Client: The target is a DUF4258 domain-containing protein from the Parcubacteria group.

Target sequence: MTIVFTKHARAKFAVLRRHGIRVTEEMVIRAVERPEAVDHARAPLRIAQTTLDAAHVLRVIYRTAGRRRIIITFYPGRITQYGNRTTA

Starting nanobody sequence: DVQLVESGGGLVQPGGSLRLSCAASESDFSEYLFAWYRQGPGEQRELVAVIDPLNDTFYADSVKGRFTISRDNAKNMVYLLMSNLRPEDTAVYYCNREDADPWGQGTQVTVSS

Backbone model:
Amino acid sequence: MTIVFTKHARAKFAVLRRHGIRVTEEMVIRAVERPEAVDHARAPLRIAQTTLDAAHVLRVIYRTAGRRRIIITFYPGRITQYGNRTTA
Amino acid sequence: DVQLVESGGGLVQPGGSLRLSCAASESDFSEYLFAWYRQGPGEQRELVAVIDPLNDTFYADSVKGRFTISRDNAKNMVYLLMSNLRPEDTAVYYCNREDADPWGQGTQVTVSS
Repeated sequence: MTIVFTKHARAKFAVLRRHGIRVTEEMVIRAVERPEAVDHARAPLRIAQTTLDAAHVLRVIYRTAGRRRIIITFYPGRITQYGNRTTA
Repeated sequence: DVQLVESGGGLVQPGGSLRLSCAASESDFSEYLFAWYRQGPGEQRELVAVIDPLNDTFYADSVKGRFTISRDNAKNMVYLLMSNLRPEDTAVYYCNREDADPWGQGTQVTVSS
């Protein structure tokens, strides 16, 4: 299993940092490899979700191509909006 | 529940332009990610464009450089400006807030001579 970042996804780290949001490459990879939830409602895309901090989850939008998971983008979502999706 | 209403579709010649609109009725509009999807005849629905709460945008390779997603938080509107349209862009276009269910009715875009 290989995780690949698009050019846009690579640039997203700096975008988030300018808004005071620190997300590392390791955090994105961990979210995709060991997600707390995966949302398939937006096929063919998948959204992997993990806790980011006390108020936010990290949502990672990716697609698969063979053995690769291609990271399209990621963003923080509020737990009050997304927390009920992670586990029953 | 959030309700999303797509409009602005129609019949257009190749090379033409259309602007699609998505009206949302919700109080936290500025905090959500919105996306446009499309589904052509006999095809699976595909992602076209994304705009997140930070106004950061993403485009599918097939539309990059031709389509522009935007939002107006004061009017609770999401837009998709489509330029240089091709027959392959023919589809029903759906606006969706990422966690909204169900899908709306969509708006038909037909690109034909």

Consultant: Every structure and binding outcome discussed here is computed rather than measured.

Client: In what direction, if any, would the binder mutation p.Asp56Phe move binding?

Consultant: Downward, by prediction, so the starting design remains the reference, our best so far. Its CDR2 Asp56 hydrogen-bonds to target His8 and forms a salt bridge with target Lys12. A phenyl ring can do neither, but the variant has no reliable pose to confirm that explanation.

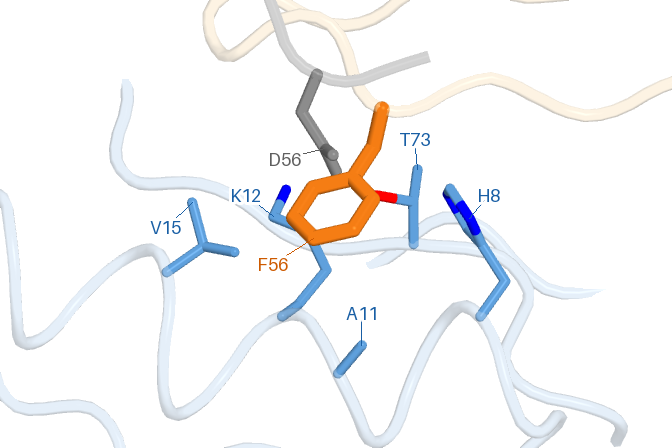
The p.Asp56Phe site, with the old side chain gray, the new one orange, and target residues including His8 and Lys12 blue. Each close-up shows one of several predicted models, with close polar atoms joined by dashes; the text counts only contacts that most of the models share.

Client: Comment on whether p.Glu31Ile favours or disfavours binding.

Consultant: It disfavours predicted binding. CDR1 Glu31 only grazes target Arg78 and Gln81, and the variant's placement is uncertain, so contacts leave this unexplained.

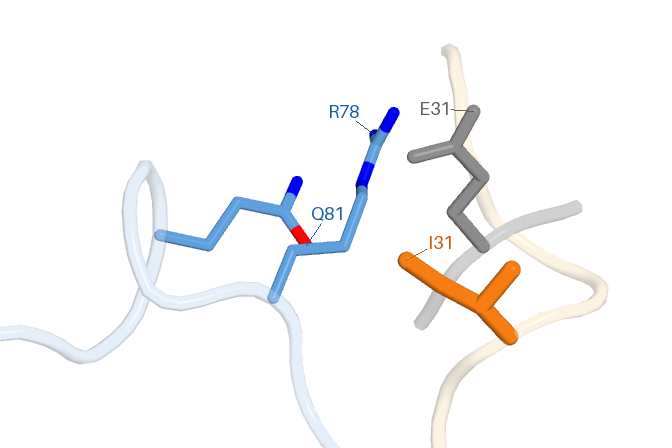
The p.Glu31Ile site with target Arg78 and Gln81.

Client: Can you tell me whether p.Asp56Ala damages the interface?

Consultant: Yes, predicted binding suffers, and no dependable pose emerges. Alanine presumably gives up the polar contacts with target His8 and Lys12 while offering little packing in return.

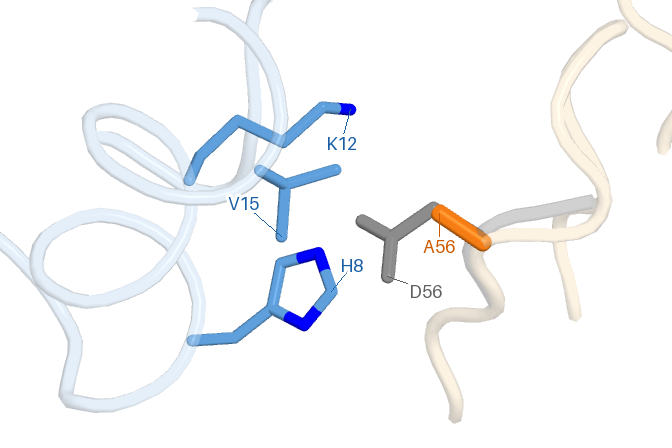
The p.Asp56Ala variant overlaid on the reference pose, with target His8, Lys12 and Val15.

Client: Is combining p.Asp52Arg, p.Phe58Met, p.Asn96Asp and p.Asp99Glu predicted to strengthen or weaken binding?

Consultant: Predicted to weaken it, with no trustworthy pose. In the reference, binder Asp52 pairs with target Lys12, Phe58 rests against target His8 and Ile72, Asn96 brushes target Arg42, and Asp99 pairs with target Arg85. Arginine facing lysine may be repelled, but no mutation can be singled out.

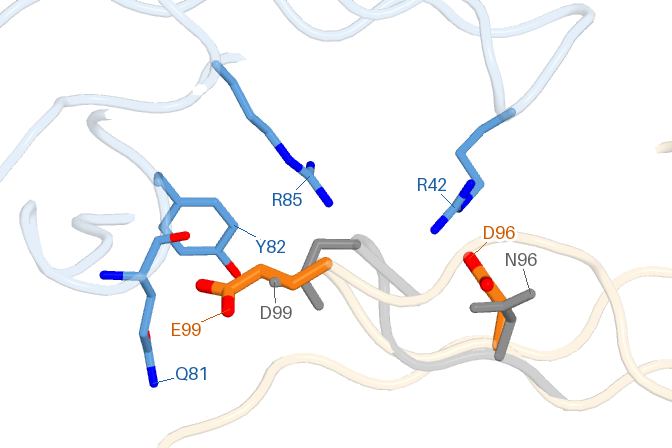
The p.Asp99Glu and p.Asn96Asp sites overlaid on the reference pose, with target Arg42 and Arg85.

Client: Does p.Asp101Glu make a better or a worse binder?

Consultant: A better one in the predictions, and it becomes the reference. Neither residue at this CDR3 position touches the target steadily, so the effect may be indirect. Binder Tyr37 gains packing with target Pro44 and binder Asp99 a salt bridge with target Arg42, while binder Glu98 loses packing with target Tyr75.

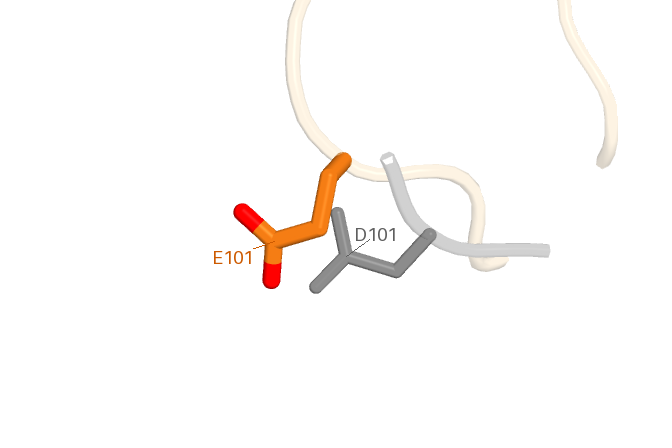
The p.Asp101Glu site, with no target residue near enough to draw.

Client: Is the p.Glu31Arg variant a stronger binder?

Consultant: No, it is predicted to be far weaker, with no settled pose. In this reference, binder Glu31 forms a salt bridge with target Arg78. Arginine would turn attraction into repulsion, which may matter in this background.

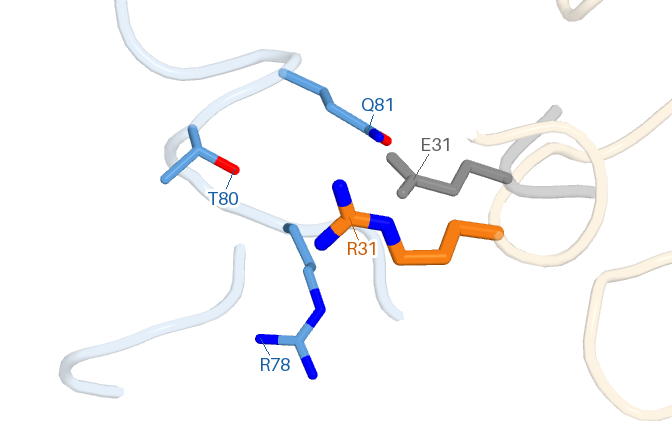
The p.Glu31Arg site with target Arg78, Thr80 and Gln81.

Client: In what direction would p.Asp28Asn, p.Leu54Phe and p.Asp56Phe together move binding?

Consultant: Upward, by prediction, and all three enter the reference. Binder residue 28 still just skims target Gln81. Where binder Leu54 meets target His19, Phe54 also reaches target Leu16, Ile21, Tyr75 and Pro76, a largely hydrophobic patch suited to a ring. Binder Phe56 trades polar bonds for packing along target His8, Ala11, Lys12, Val15 and Thr73, and binder Asp52 gains a hydrogen bond to that threonine. Since p.Asp56Phe alone sets the starting design back, its effect seems to depend on context.

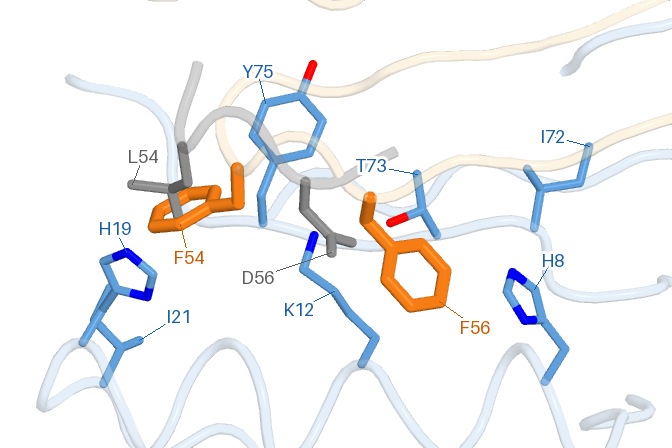
The p.Asp56Phe and p.Leu54Phe sites with target His8, Lys12, His19, Ile21 and Tyr75.

Client: Does p.Phe54Asp favour or disfavour binding?

Consultant: It disfavours modelled binding. Binder Asp54 finds a salt bridge with target Lys12 and touches target Val15, but abandons the hydrophobic patch. The charge pair apparently cannot repay that loss.

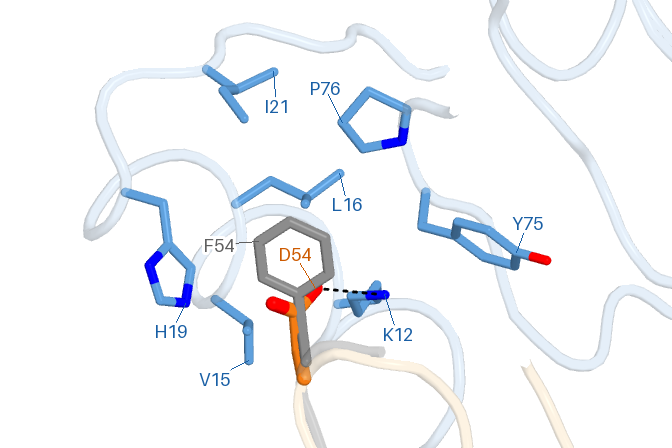
The p.Phe54Asp site with target Lys12, Leu16, Ile21 and Tyr75.

Client: Would p.Glu31Asp, p.Phe56Tyr and p.Asp99Gly together damage the interface?

Consultant: Yes, binding is expected to suffer. Binder residue 31 exchanges a backbone hydrogen bond with target Tyr82 for packing against target Gln81. Binder Tyr56 hydrogen-bonds to the target backbone at His8 and Ala9 but loses packing with Ala11 and Val15. Binder Gly99 gives up the salt bridge to target Arg85 and the backbone hydrogen bond to target Arg42. Their separate costs are unknown.

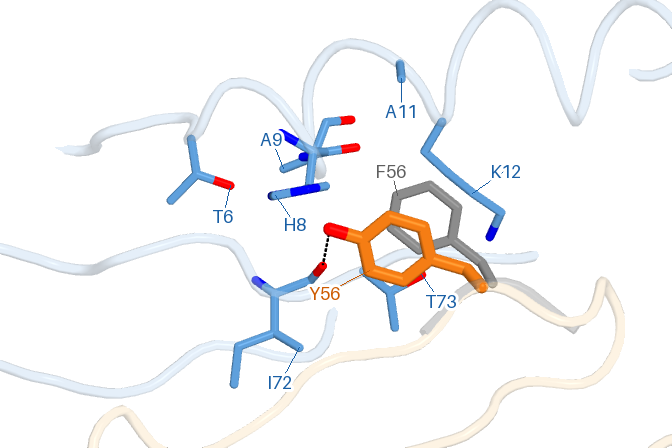
The p.Phe56Tyr site with target His8, Ala9, Lys12 and Thr73.

Client: Are p.Phe54Ile, p.Thr57Ser and p.Glu98Gly together predicted to strengthen or weaken binding?

Consultant: Predicted to weaken it greatly, leaving no credible pose. Glycine removes the binder side chain that pairs with target Arg59 and hydrogen-bonds to target Tyr75 and Tyr82. Isoleucine may fill the hydrophobic patch less well, while serine could in principle keep binder Thr57's backbone bond to target His8. The blame cannot be divided.

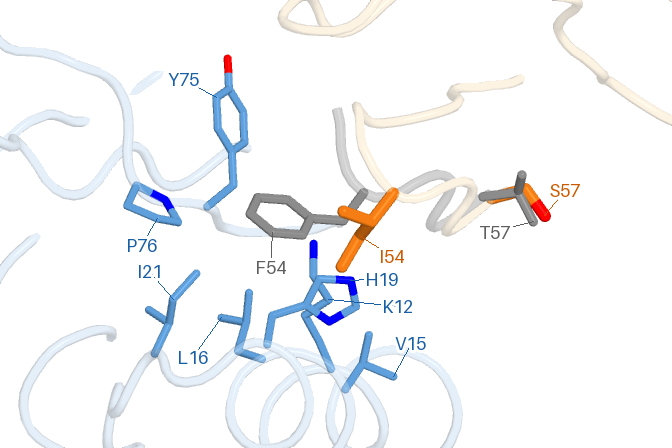
The p.Phe54Ile and p.Thr57Ser sites with target Leu16, His19, Ile21 and Tyr75.

Client: Does p.Asp99Ser make a better or a worse binder?

Consultant: A better one, as computed, and it is carried forward. Binder Ser99 keeps the backbone hydrogen bond to target Arg42 but loses the packing and salt bridge with target Arg85. That bridge appears dispensable, though the contacts do not explain the gain.

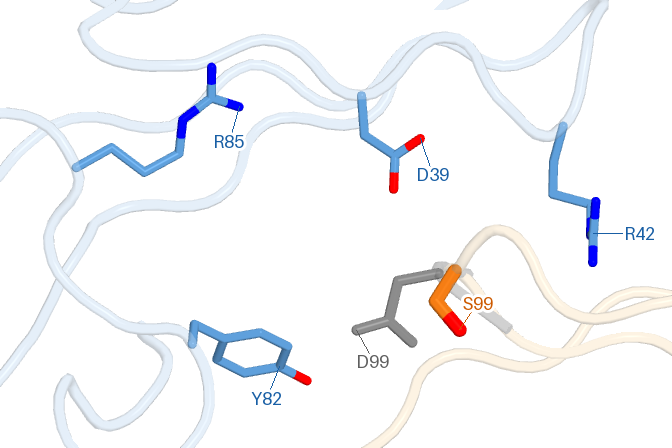
The p.Asp99Ser site with target Asp39, Arg42 and Arg85.

Client: Is the variant with p.Asn28Ala, p.Asp52Tyr and p.Glu101Lys a stronger binder?

Consultant: No, it is predicted to be much weaker and cannot be placed reliably. In the reference, binder Asn28 hydrogen-bonds to target Gln81, Asp52 bonds with target Lys12 and Thr73, and Glu101 has a backbone bond to target Arg42. A lost hydrogen bond, a bulky tyrosine replacing a charge partner, or lysine near arginine could each contribute.

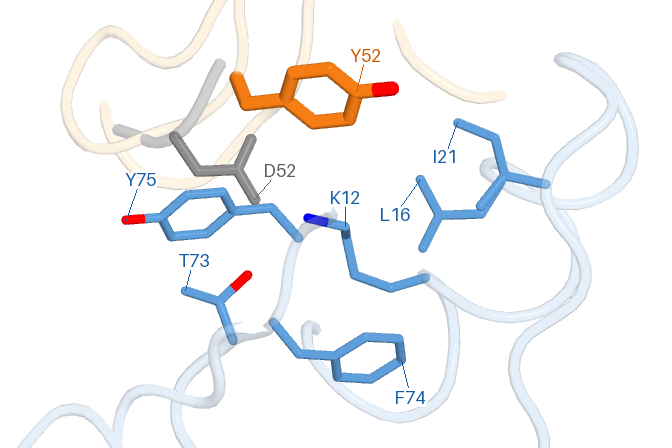
The p.Asp52Tyr site with target Lys12, Thr73 and Tyr75.

Client: Which way would p.Glu31Arg, p.Asn55Asp, p.Phe58Ser and p.Glu98Asp together move binding?

Consultant: Upward in the predictions, making this the reference. The shorter binder Asp98 keeps the bonds to target Arg59, Tyr75 and Tyr82 and adds a backbone hydrogen bond to Arg59. Binder Arg31 sits near the like charge of target Arg78, yet packs against it and makes backbone bonds to target Gln81 and Tyr82. Binder residue 55 still has no steady contact, and Ser58 largely releases target Ile72. Arg31, costly alone in an earlier reference, is tolerated here, but the credit belongs to the set.

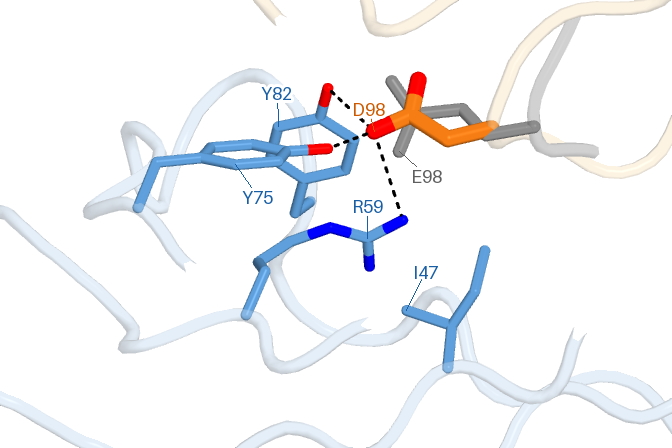
The p.Glu98Asp site with target Ile47, Arg59, Tyr75 and Tyr82.

Client: Comment on whether p.Tyr32Ile favours or disfavours binding.

Consultant: It does neither in the predictions, so the reference stays. CDR1 Tyr32 lies against target Gln81 and Tyr82, which isoleucine hardly reaches, suggesting that the ring's packing adds little.

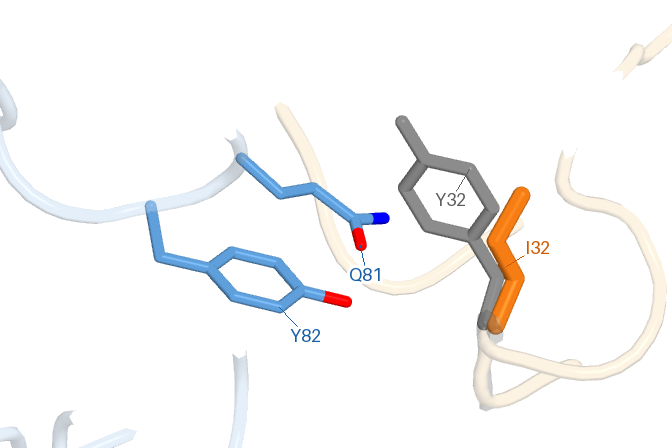
The p.Tyr32Ile site with target Gln81 and Tyr82.

Client: Can you tell me whether p.Phe56Asn damages the interface?

Consultant: Yes, predicted binding suffers badly, and the pose becomes uncertain. Binder Phe56 covers the target helix at His8, Ala11, Lys12 and Val15, plus strand residue Thr73. A small neutral amide probably replaces neither that packing nor the original aspartate's salt bridge.

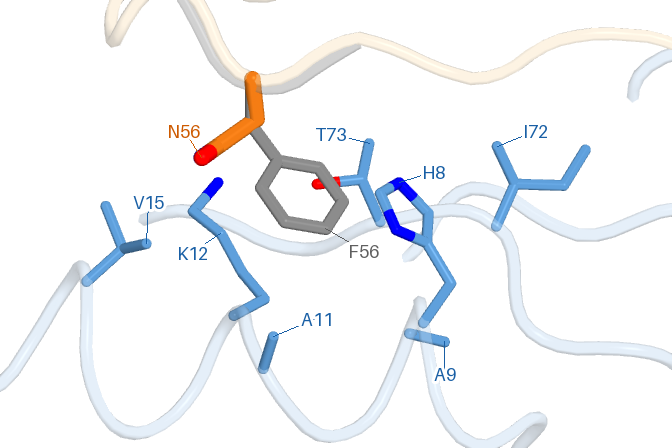
The p.Phe56Asn variant overlaid on the reference pose, with target His8, Ala11, Lys12 and Val15.

Client: Is p.Tyr32Ser predicted to strengthen or weaken binding?

Consultant: Predicted to strengthen it, and it is kept. Binder Ser32 replaces ring packing with a hydrogen bond to target Gln81, against which binder Asn28 now packs. A short polar group seems to suit that glutamine, even though hydrogen bonds from binder Arg31 to it and from binder Asn96 to target Arg42 disappear.

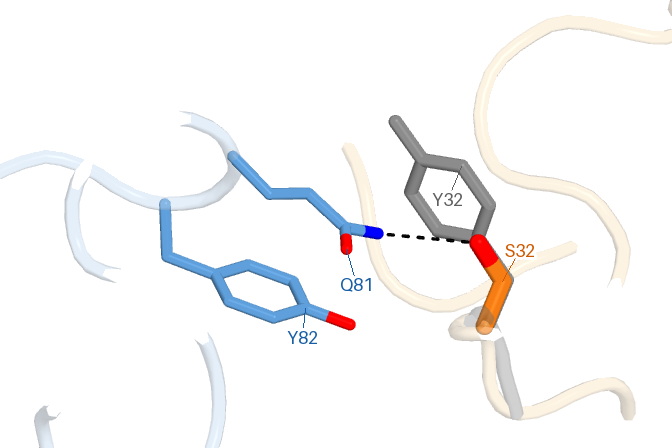
The p.Tyr32Ser site with target Gln81 and Tyr82.

Client: Which design is best overall?

Consultant: This last variant, which has a confidently modelled interface and is predicted to bind far better than the start.

Final sequence: DVQLVESGGGLVQPGGSLRLSCAASESNFSRSLFAWYRQGPGEQRELVAVIDPFDFTSYADSVKGRFTISRDNAKNMVYLLMSNLRPEDTAVYYCNRDSAEPWGQGTQVTVSS

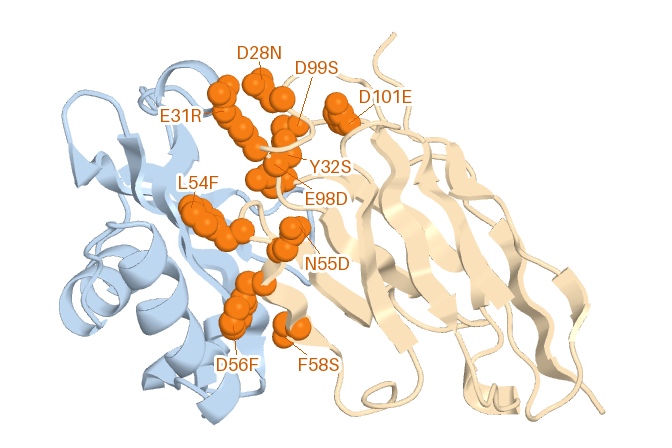
The whole final complex, with the target pale blue, the binder pale orange, and side chains that differ from the start as orange spheres.

Client: What does this target want from a binder?

Consultant: In CDR2, the predictions favour phenylalanines at 54 and 56 together, covering the target's Leu16, Ile21 and Tyr75 patch and its helix around Lys12, with binder Asp52 pairing with that lysine. In CDR3, they favour an acid at 98 facing target Arg59, Tyr75 and Tyr82, and backbone hydrogen bonds from binder Arg97, Ser99 and Glu101 to target Arg42. In CDR1, they favour a small polar serine at 32 beside target Gln81.

They disfavour aspartate at binder position 54 and alanine or asparagine at 56. Variants lacking the acid at 52 or 98 also fare poorly, though always alongside other mutations. Binder Phe56 and Arg31 are favoured only in combinations, so avoid assuming that either helps alone.